The target was Lin-28 homolog B, an RNA-binding protein, with this sequence: VLILSTAFFYVVCTCDEEPFEPILAGSGYCKWFNVRMGFGFISMTSSEGKPVDPPLDVFVHQSKLVMEGFRSLREGEQVEFTFKRSSKGLESLRVTGPGGGPCSGSDRRPKGKAPPLKHHFKGIIDHH

The starting binder was a nanobody of 112 residues: EVQLVESGGGLVQAGGSLRLSCVASGISIENNILAWYRQPPGNERDWVATIYKEFTFYADSVKGRFTVSRDNAKNTLYLQMNSLEPEDTATYYCWDDDNEIWGQGTLVTVSS

Backbone model:
């Protein structure tokens, strides 16, 4: 089956397609999340069912959060996720709360000393 | 005590290139979330690009034309602007999200 995924599509269409990056499952908690910029990090404490000690940082962008409304995480919030290795480190692909439910999210909103950011960062903060 | 100073603005013809610099003092920028914003004449300040460690993010209007980068040894944030258009005319500001401070701004004027 030649075009089941983006990786297979590239292998069929170009010679410079890289092999599949393994998609792994992890769990942990939100280390920090910047609501103005729409990204943060998860401290992963378990990968593929095995403990991770010390925890490893996993990048998270608001677009990967499974939730209603404003996409964010609260510091310390428990999460389950899929992730992969990239040239920049570990990156989440889909992030949920425990048991696959929606993320809880932060009560914070983009405001404070910065100017009102009515023009939200398109690559960081999405409108639902 | 913490200061951000932009430079490199000026007058440039459409299609040209310009590199802006933002020198930080009183902090190390290596672990901070840094951004470029711009304020076109008579308009609100708009986000342009963000950098954190190896991660970069761009507004759709500049993606592919602008590149944000930093030099940790010089404690300097850069914005390389290529294929400039008259709509890119604005005062450009650097922003340190961790310290919540702005630079003073540098004016970029793109003539048609």
């Amino acid at each position: 089956v030649l075009i089941l995924s983006t990786a297979f599509f590239y292998v069929v269409c170009t010679c410079d397609e890289e092999p599949f990056e393994p998609i792994l499952a992890g769990s942990g908690y939100c280390k920090w999340f910047n609501v103005r910029m729409g990204f943060g990090f998860i401290s992963m404490t378990s990968s593929e069912g095995k403990p991770v000690d010390p925890p490893l940082d996993v990048f998270v962008h608001q677009s990967k959060l499974v939730m209603e409304g404003f996409r964010s995480l609260r510091e310390g919030e428990q999460v389950e996720f899929t992730f992969k290795r990239s040239s920049k480190g570990l990156e989440s692909l889909r992030v949920t709360g425990p048991g696959g439910g929606p993320c809880s999210g932060s009560d914070r909103r983009p405001k404070g000393k910065a100017p009102p950011l009515k023009h939200h960062f398109k690559g960081i903060i999405d409108h639902h | 005590e913490v200061q951000l100073v932009e430079s490199g603005g000026g007058l440039v013809q459409a299609g040209g290139s310009l590199r802006l610099s933002c020198v930080a003092s009183g902090i190390s920028i290596e672990n901070n979330i840094l951004a470029w914003y711009r304020q076109p004449p008579g308009n609100e300040r708009d986000w342009v690009a963000t950098i954190y460690k190896e991660f970069t993010f761009y507004a759709d209007s500049v993606k592919g034309r602008f590149t944000v980068s930093r030099d940790n040894a010089k404690n300097t944030l850069y914005l390389q602007m290529n294929s400039l258009e008259p709509e890119d005319t604005a005062t450009y500001y650097c922003w340190d999200d961790d310290n919540e401070i702005w630079g003073q701004g540098t004016l970029v004027t793109v003539s048609s």

The site centred on an aromatic patch on the target's strands, formed by Trp32, Phe39, Phe41 and Phe59. Asn34, Arg36, Met37, His61 and Lys88 lay around it, and the binder also reached a loop running from Lys113 to His119. Residues are numbered sequentially along each chain, not by an antibody scheme. All structures and outcomes here were computed, and none was measured in an experiment.

In round 1, Tyr52Phe in the binder's CDR2 improved predicted binding. Both rings lay against the target's Trp32, Phe39 and Phe41, so the contacts did not explain the gain, although shedding a hydroxyl may have suited these nonpolar neighbours. This variant became the current lead.

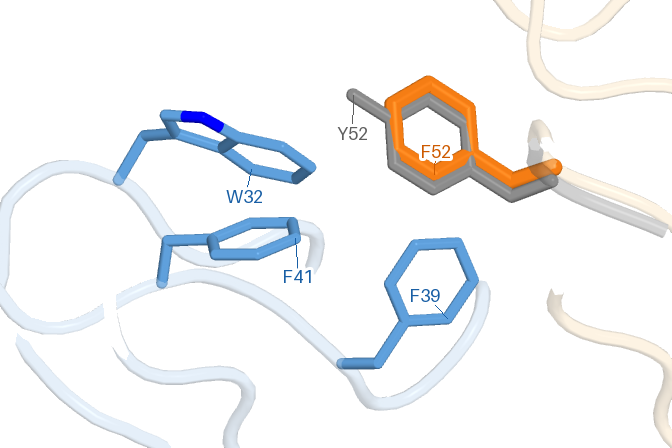
Tyr52Phe beside target Trp32, Phe39 and Phe41, with the old side chain gray, the new one orange and target residues blue. These views use one predicted model apiece and draw its polar contacts as dashes; a bond that most other predictions lack is treated as absent in the text.

With Phe55Trp, also in CDR2, modelled affinity fell sharply in round 2. The phenylalanine had rested on the target's Phe41, Phe59 and Lys88, whereas the variant could not be placed reliably. The larger ring may not have fitted the interface as it then stood.

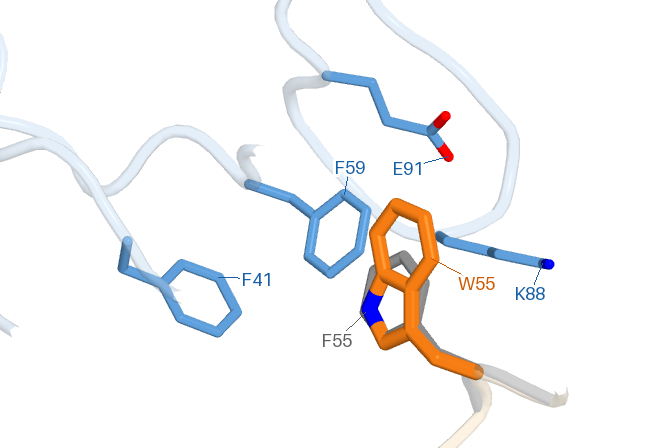
Phe55Trp, overlaid on the earlier pose, with target Phe41, Phe59, Lys88 and Glu91.

Round 3 brought Ile33Leu in CDR1, and predicted binding dropped steeply. Isoleucine had touched the target's Trp32, Asn34, Met37 and Phe39, but leucine gave no dependable complex. The two are equal in size and differ in branching, which suggested that shape mattered here.

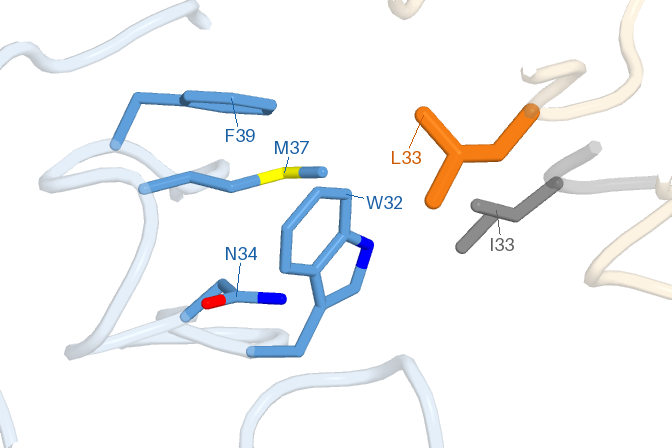
Ile33Leu with target Trp32, Asn34, Met37 and Phe39.

For Phe52Arg, in round 4, the prediction was much weaker binding. The ring that had met the target's Trp32, Phe39 and Phe41 was gone, and the binder's position became uncertain. A flexible, charged side chain was probably a poor substitute in this aromatic cluster.

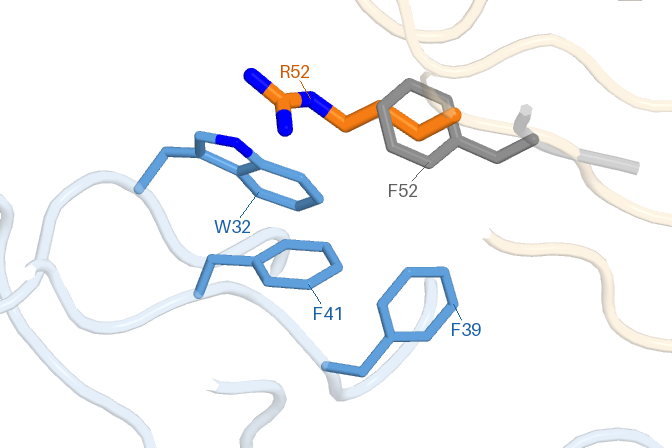
Phe52Arg with target Trp32, Phe39 and Phe41.

When round 5 introduced Asp97Glu into CDR3, predicted binding was greatly weakened. Aspartate had formed a hydrogen bond to the target's Asn34 and a salt bridge with Arg36, while touching Met37. Glutamate kept the charge but gave no trustworthy pose, perhaps because its extra methylene carried the carboxylate past those partners.

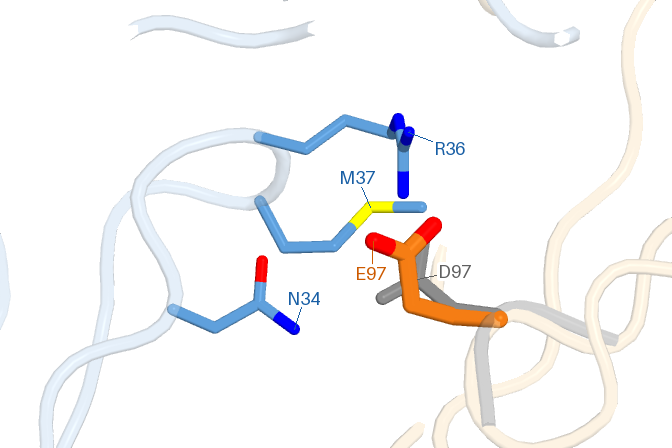
Asp97Glu, overlaid on the earlier pose, with target Asn34, Arg36 and Met37.

With Ile33Thr in round 6, expected affinity fell a long way, and no convincing complex emerged. Threonine branches like isoleucine but is smaller and polar, so it probably could not replace the hydrocarbon surface offered to the target's Trp32, Met37 and Phe39.

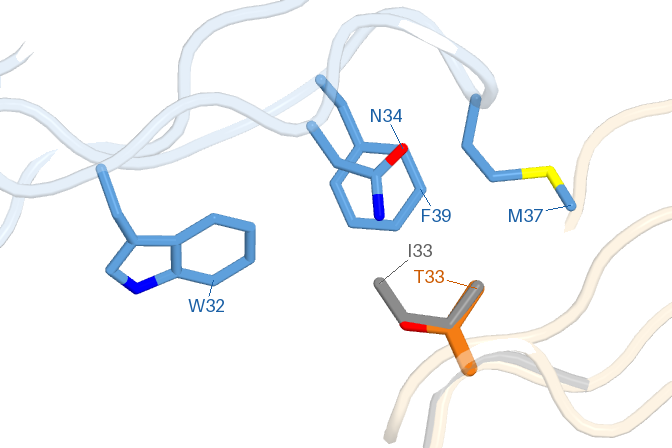
Ile33Thr, overlaid on the earlier pose, with target Trp32, Asn34, Met37 and Phe39.

Round 7 made Phe57Leu in CDR2, and predicted binding rose sharply. Leucine kept the contacts with the target's Phe39 and His61 and gave up Phe59. Elsewhere, the binder's Arg45 gained contact with target Leu117, its Trp95 met Pro115, and its Trp102 formed a hydrogen bond to the backbone of Pro116.

In exchange, the binder's Tyr37 lost a hydrogen bond to the Pro115 backbone, its Trp47 left Leu117, and its Thr50 drew back from Met37. The smaller side chain may have let the whole binder settle differently. The current lead now carried Tyr52Phe and Phe57Leu.

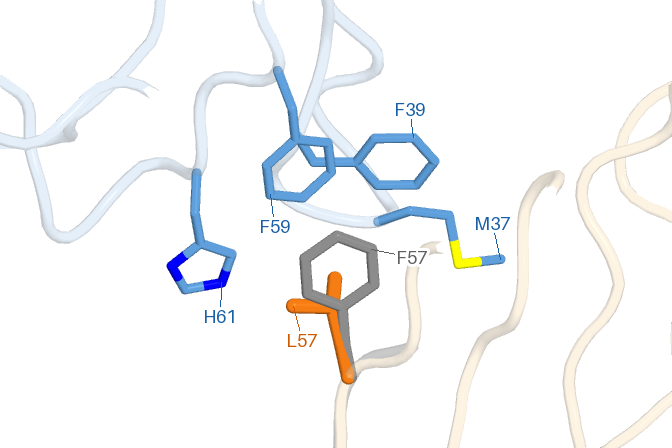
Phe57Leu, with the old binder overlaid on the new pose, beside target Met37, Phe39, Phe59 and His61.

For Ile33Val, in round 8, the model pointed to far weaker binding. Valine still reached the target's Phe39 but lost Trp32, Asn34 and Met37. Being one carbon shorter, it apparently could not span them.

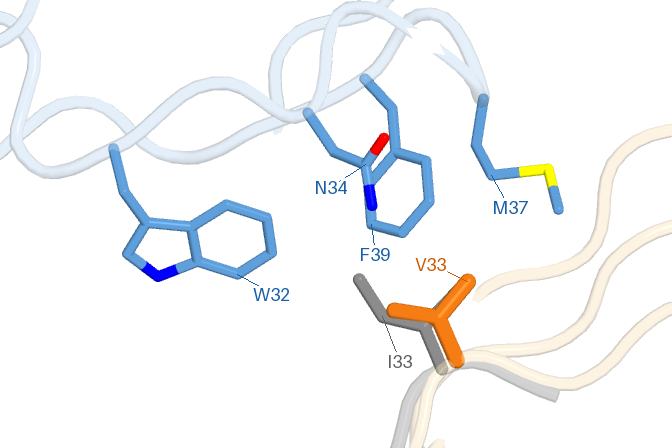
Ile33Val with target Trp32, Asn34, Met37 and Phe39.

When round 9 introduced Phe55Trp into the current lead, predicted binding improved. Tryptophan retained the phenylalanine's contacts with the target's Phe41, Phe59, Lys88 and Glu91, and its broader ring added Gly89 and Leu90. Only Phe57Leu distinguished this variant from that of round 2, so the nearby leucine may have made room for the larger ring. Trp55 was carried forward.

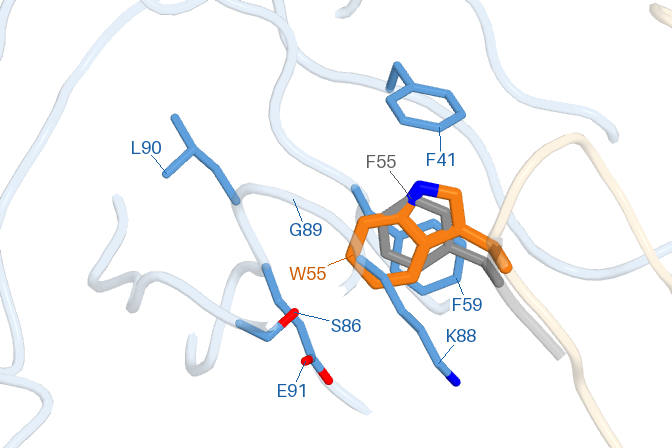
Phe55Trp with target Phe41, Phe59, Lys88, Gly89, Leu90 and Glu91.

With Asp97His in round 10, modelled affinity fell heavily, and the binder had no reliable placement. Histidine lacks the negative charge that had paired with the target's Arg36, and its ring may have fitted badly beside Asn34. Together with glutamate, it suggested that both charge and length mattered.

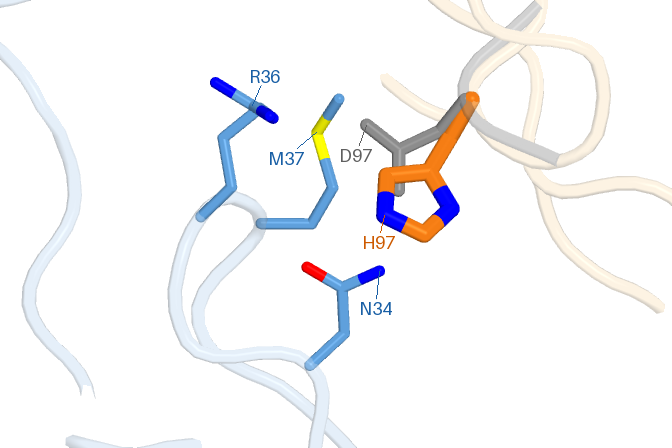
Asp97His, overlaid on the earlier pose, with target Asn34, Arg36 and Met37.

Round 11 tested Thr56Val in CDR2, and predicted binding stayed about level. Threonine's hydrogen bond to the target's Lys88 disappeared, and valine made no lasting contact, while the binder's Thr50 picked up Met37. That hydrogen bond seemed to contribute little, or its loss was offset. The current lead kept Thr56.

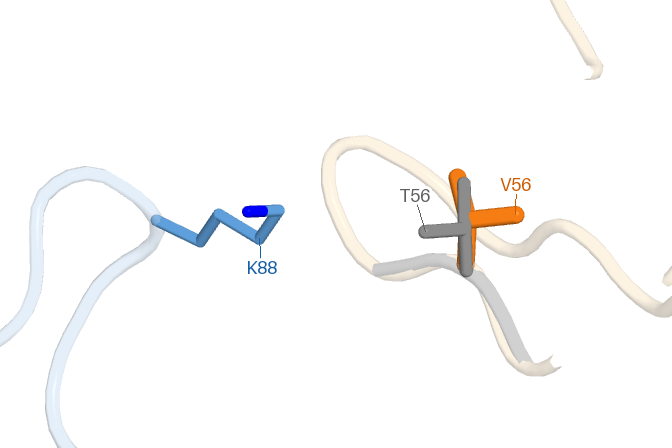
Thr56Val with target Lys88.

For Thr50Asp in CDR2, in round 12, the prediction was weaker binding. Threonine had only grazed the target's Met37 and Phe39, whereas aspartate pressed against Phe39, probably an unfavourable place for a charge. The binder's Leu57 and Asp97 gained packing with target Phe59 and Arg36, but its Tyr37, Arg45 and Glu54 lost Ala114, Leu117 and Lys88, respectively.

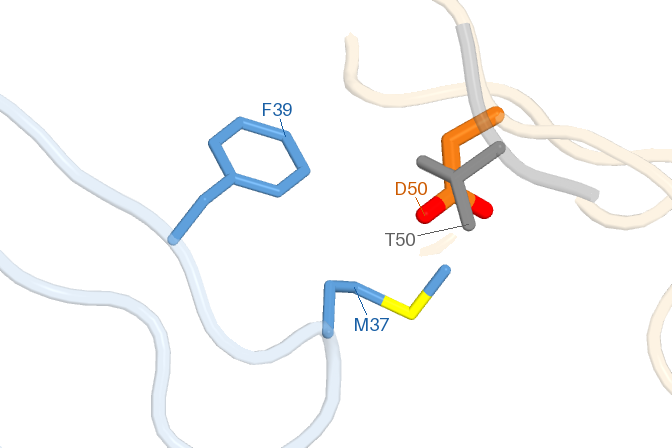
Thr50Asp with target Met37 and Phe39.

When round 13 introduced Phe52Tyr, predicted binding was essentially unchanged. Either ring met the target's Trp32, Phe39 and Phe41. The advantage of phenylalanine in round 1 therefore seemed to depend on the rest of the binder, and the aromatic ring looked like the main requirement. Phe52 stayed.

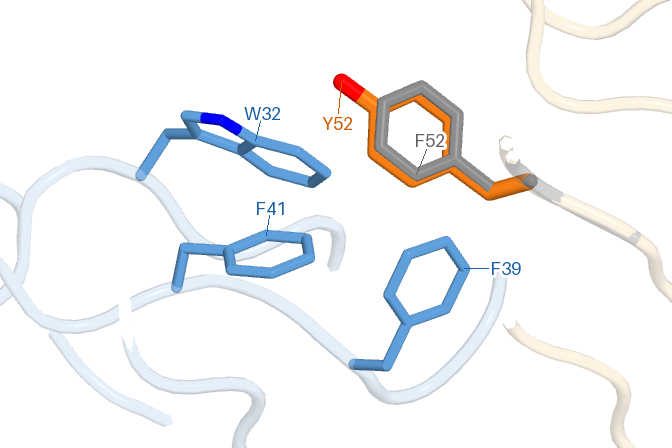
Phe52Tyr with target Trp32, Phe39 and Phe41.

With Ile33Val in round 14, now alongside Trp55, expected affinity fell, though less steeply than in round 8. Isoleucine had touched the target's Trp32, Asn34 and Phe39, and valine again held only Phe39. Trp55 may have cushioned the loss without replacing the missing contacts.

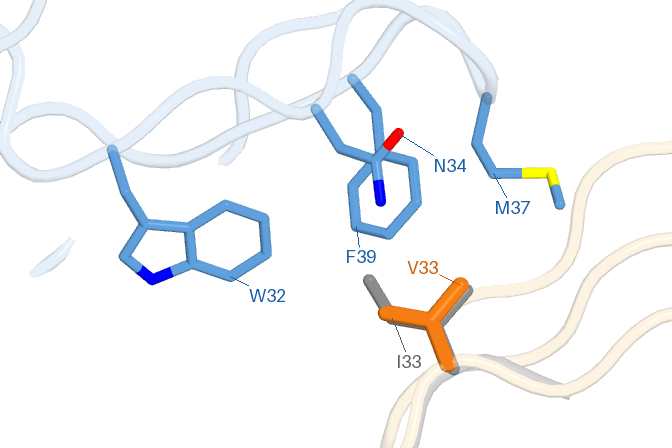
Ile33Val with target Trp32, Asn34, Met37 and Phe39.

Round 15 brought Thr50Phe, and predicted binding dropped sharply. The ring packed against the target's Met37 and Phe39, which threonine had merely brushed, and the binder's Trp102 gained Ala114. However, the binder's Ile33 lost target Asn34, and Asp97 lost its salt bridge with Arg36. The added bulk probably displaced more valuable contacts than it supplied.

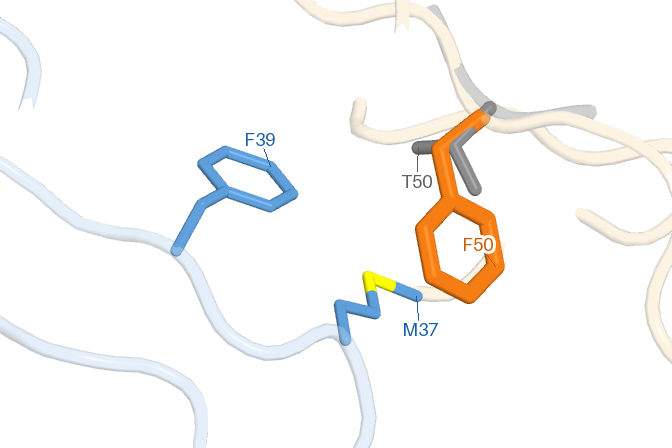
Thr50Phe with target Met37 and Phe39.

For Trp95Arg in CDR3, in round 16, the prediction was far weaker binding. Tryptophan had rested on the target's Pro115, a common pairing of an aromatic face with a proline ring. Arginine yielded no credible pose, perhaps because it removed that broad surface and added positive charge near the target's Arg36.

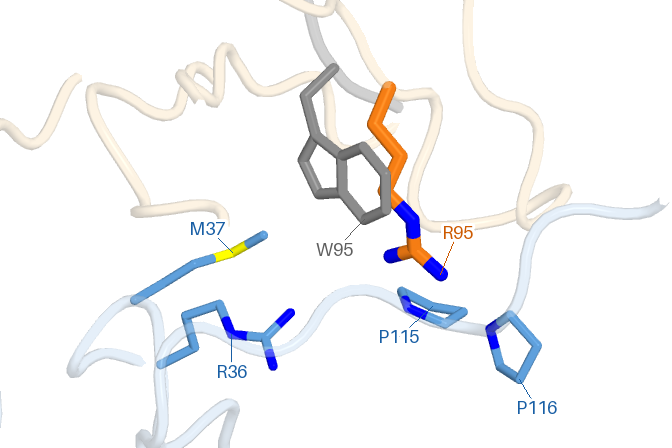
Trp95Arg with target Arg36, Met37, Pro115 and Pro116.

When round 17 introduced Leu57Trp, predicted binding was greatly weakened. Tryptophan kept leucine's contacts with the target's Phe39 and His61 and added Phe59, much as the original phenylalanine had done. Both aromatic residues fared far worse than leucine, which suggested crowding despite the extra contact.

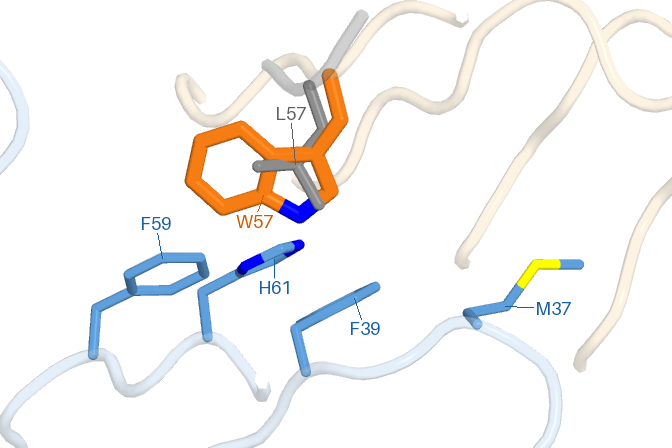
Leu57Trp with target Met37, Phe39, Phe59 and His61.

The best design overall was the one from round 9, carrying Tyr52Phe, Phe55Trp and Phe57Leu. It had a confidently modelled interface and was predicted to bind far better than the starting nanobody.

Its sequence was: EVQLVESGGGLVQAGGSLRLSCVASGISIENNILAWYRQPPGNERDWVATIFKEWTLYADSVKGRFTVSRDNAKNTLYLQMNSLEPEDTATYYCWDDDNEIWGQGTLVTVSS

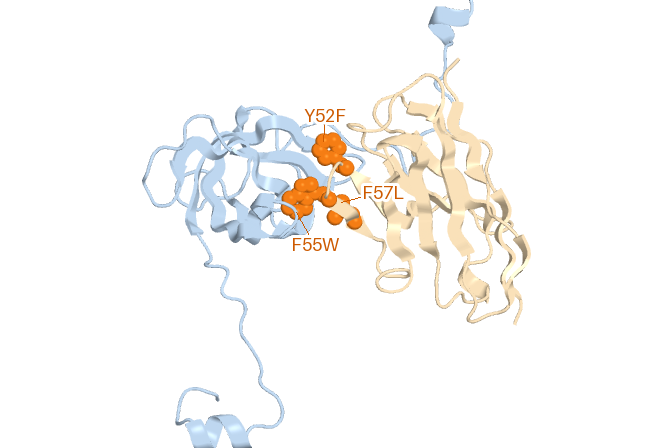
The whole final complex, with the target pale blue, the binder pale orange and the side chains that differ from the start as orange spheres.

Against this target, the predictions favoured well-fitted hydrophobic side chains over the aromatic patch. The binder needed isoleucine at 33 to span target Trp32, Asn34 and Phe39, and phenylalanine or tyrosine at 52 against Trp32, Phe39 and Phe41. A compact leucine suited 57, and with it in place, tryptophan at 55 extended the interface from target Phe41 and Phe59 to the stretch from Lys88 to Glu91. Beyond the patch, the predictions favoured aspartate at binder position 97 for target Asn34 and Arg36, and tryptophan at 95 for Pro115. The binder's framework residues Tyr37, Arg45 and Trp102 also met the loop around Pro115, but were never varied.

The predictions argued against arginine at binder positions 52 and 95, a smaller or differently branched residue at 33, glutamate or histidine at 97, and aromatic bulk at 57. Position 50 did better with a small, neutral threonine than with a charge or a ring, while 56 tolerated losing its hydrogen bond. Added contacts were favoured only where the rest of the interface could accommodate them.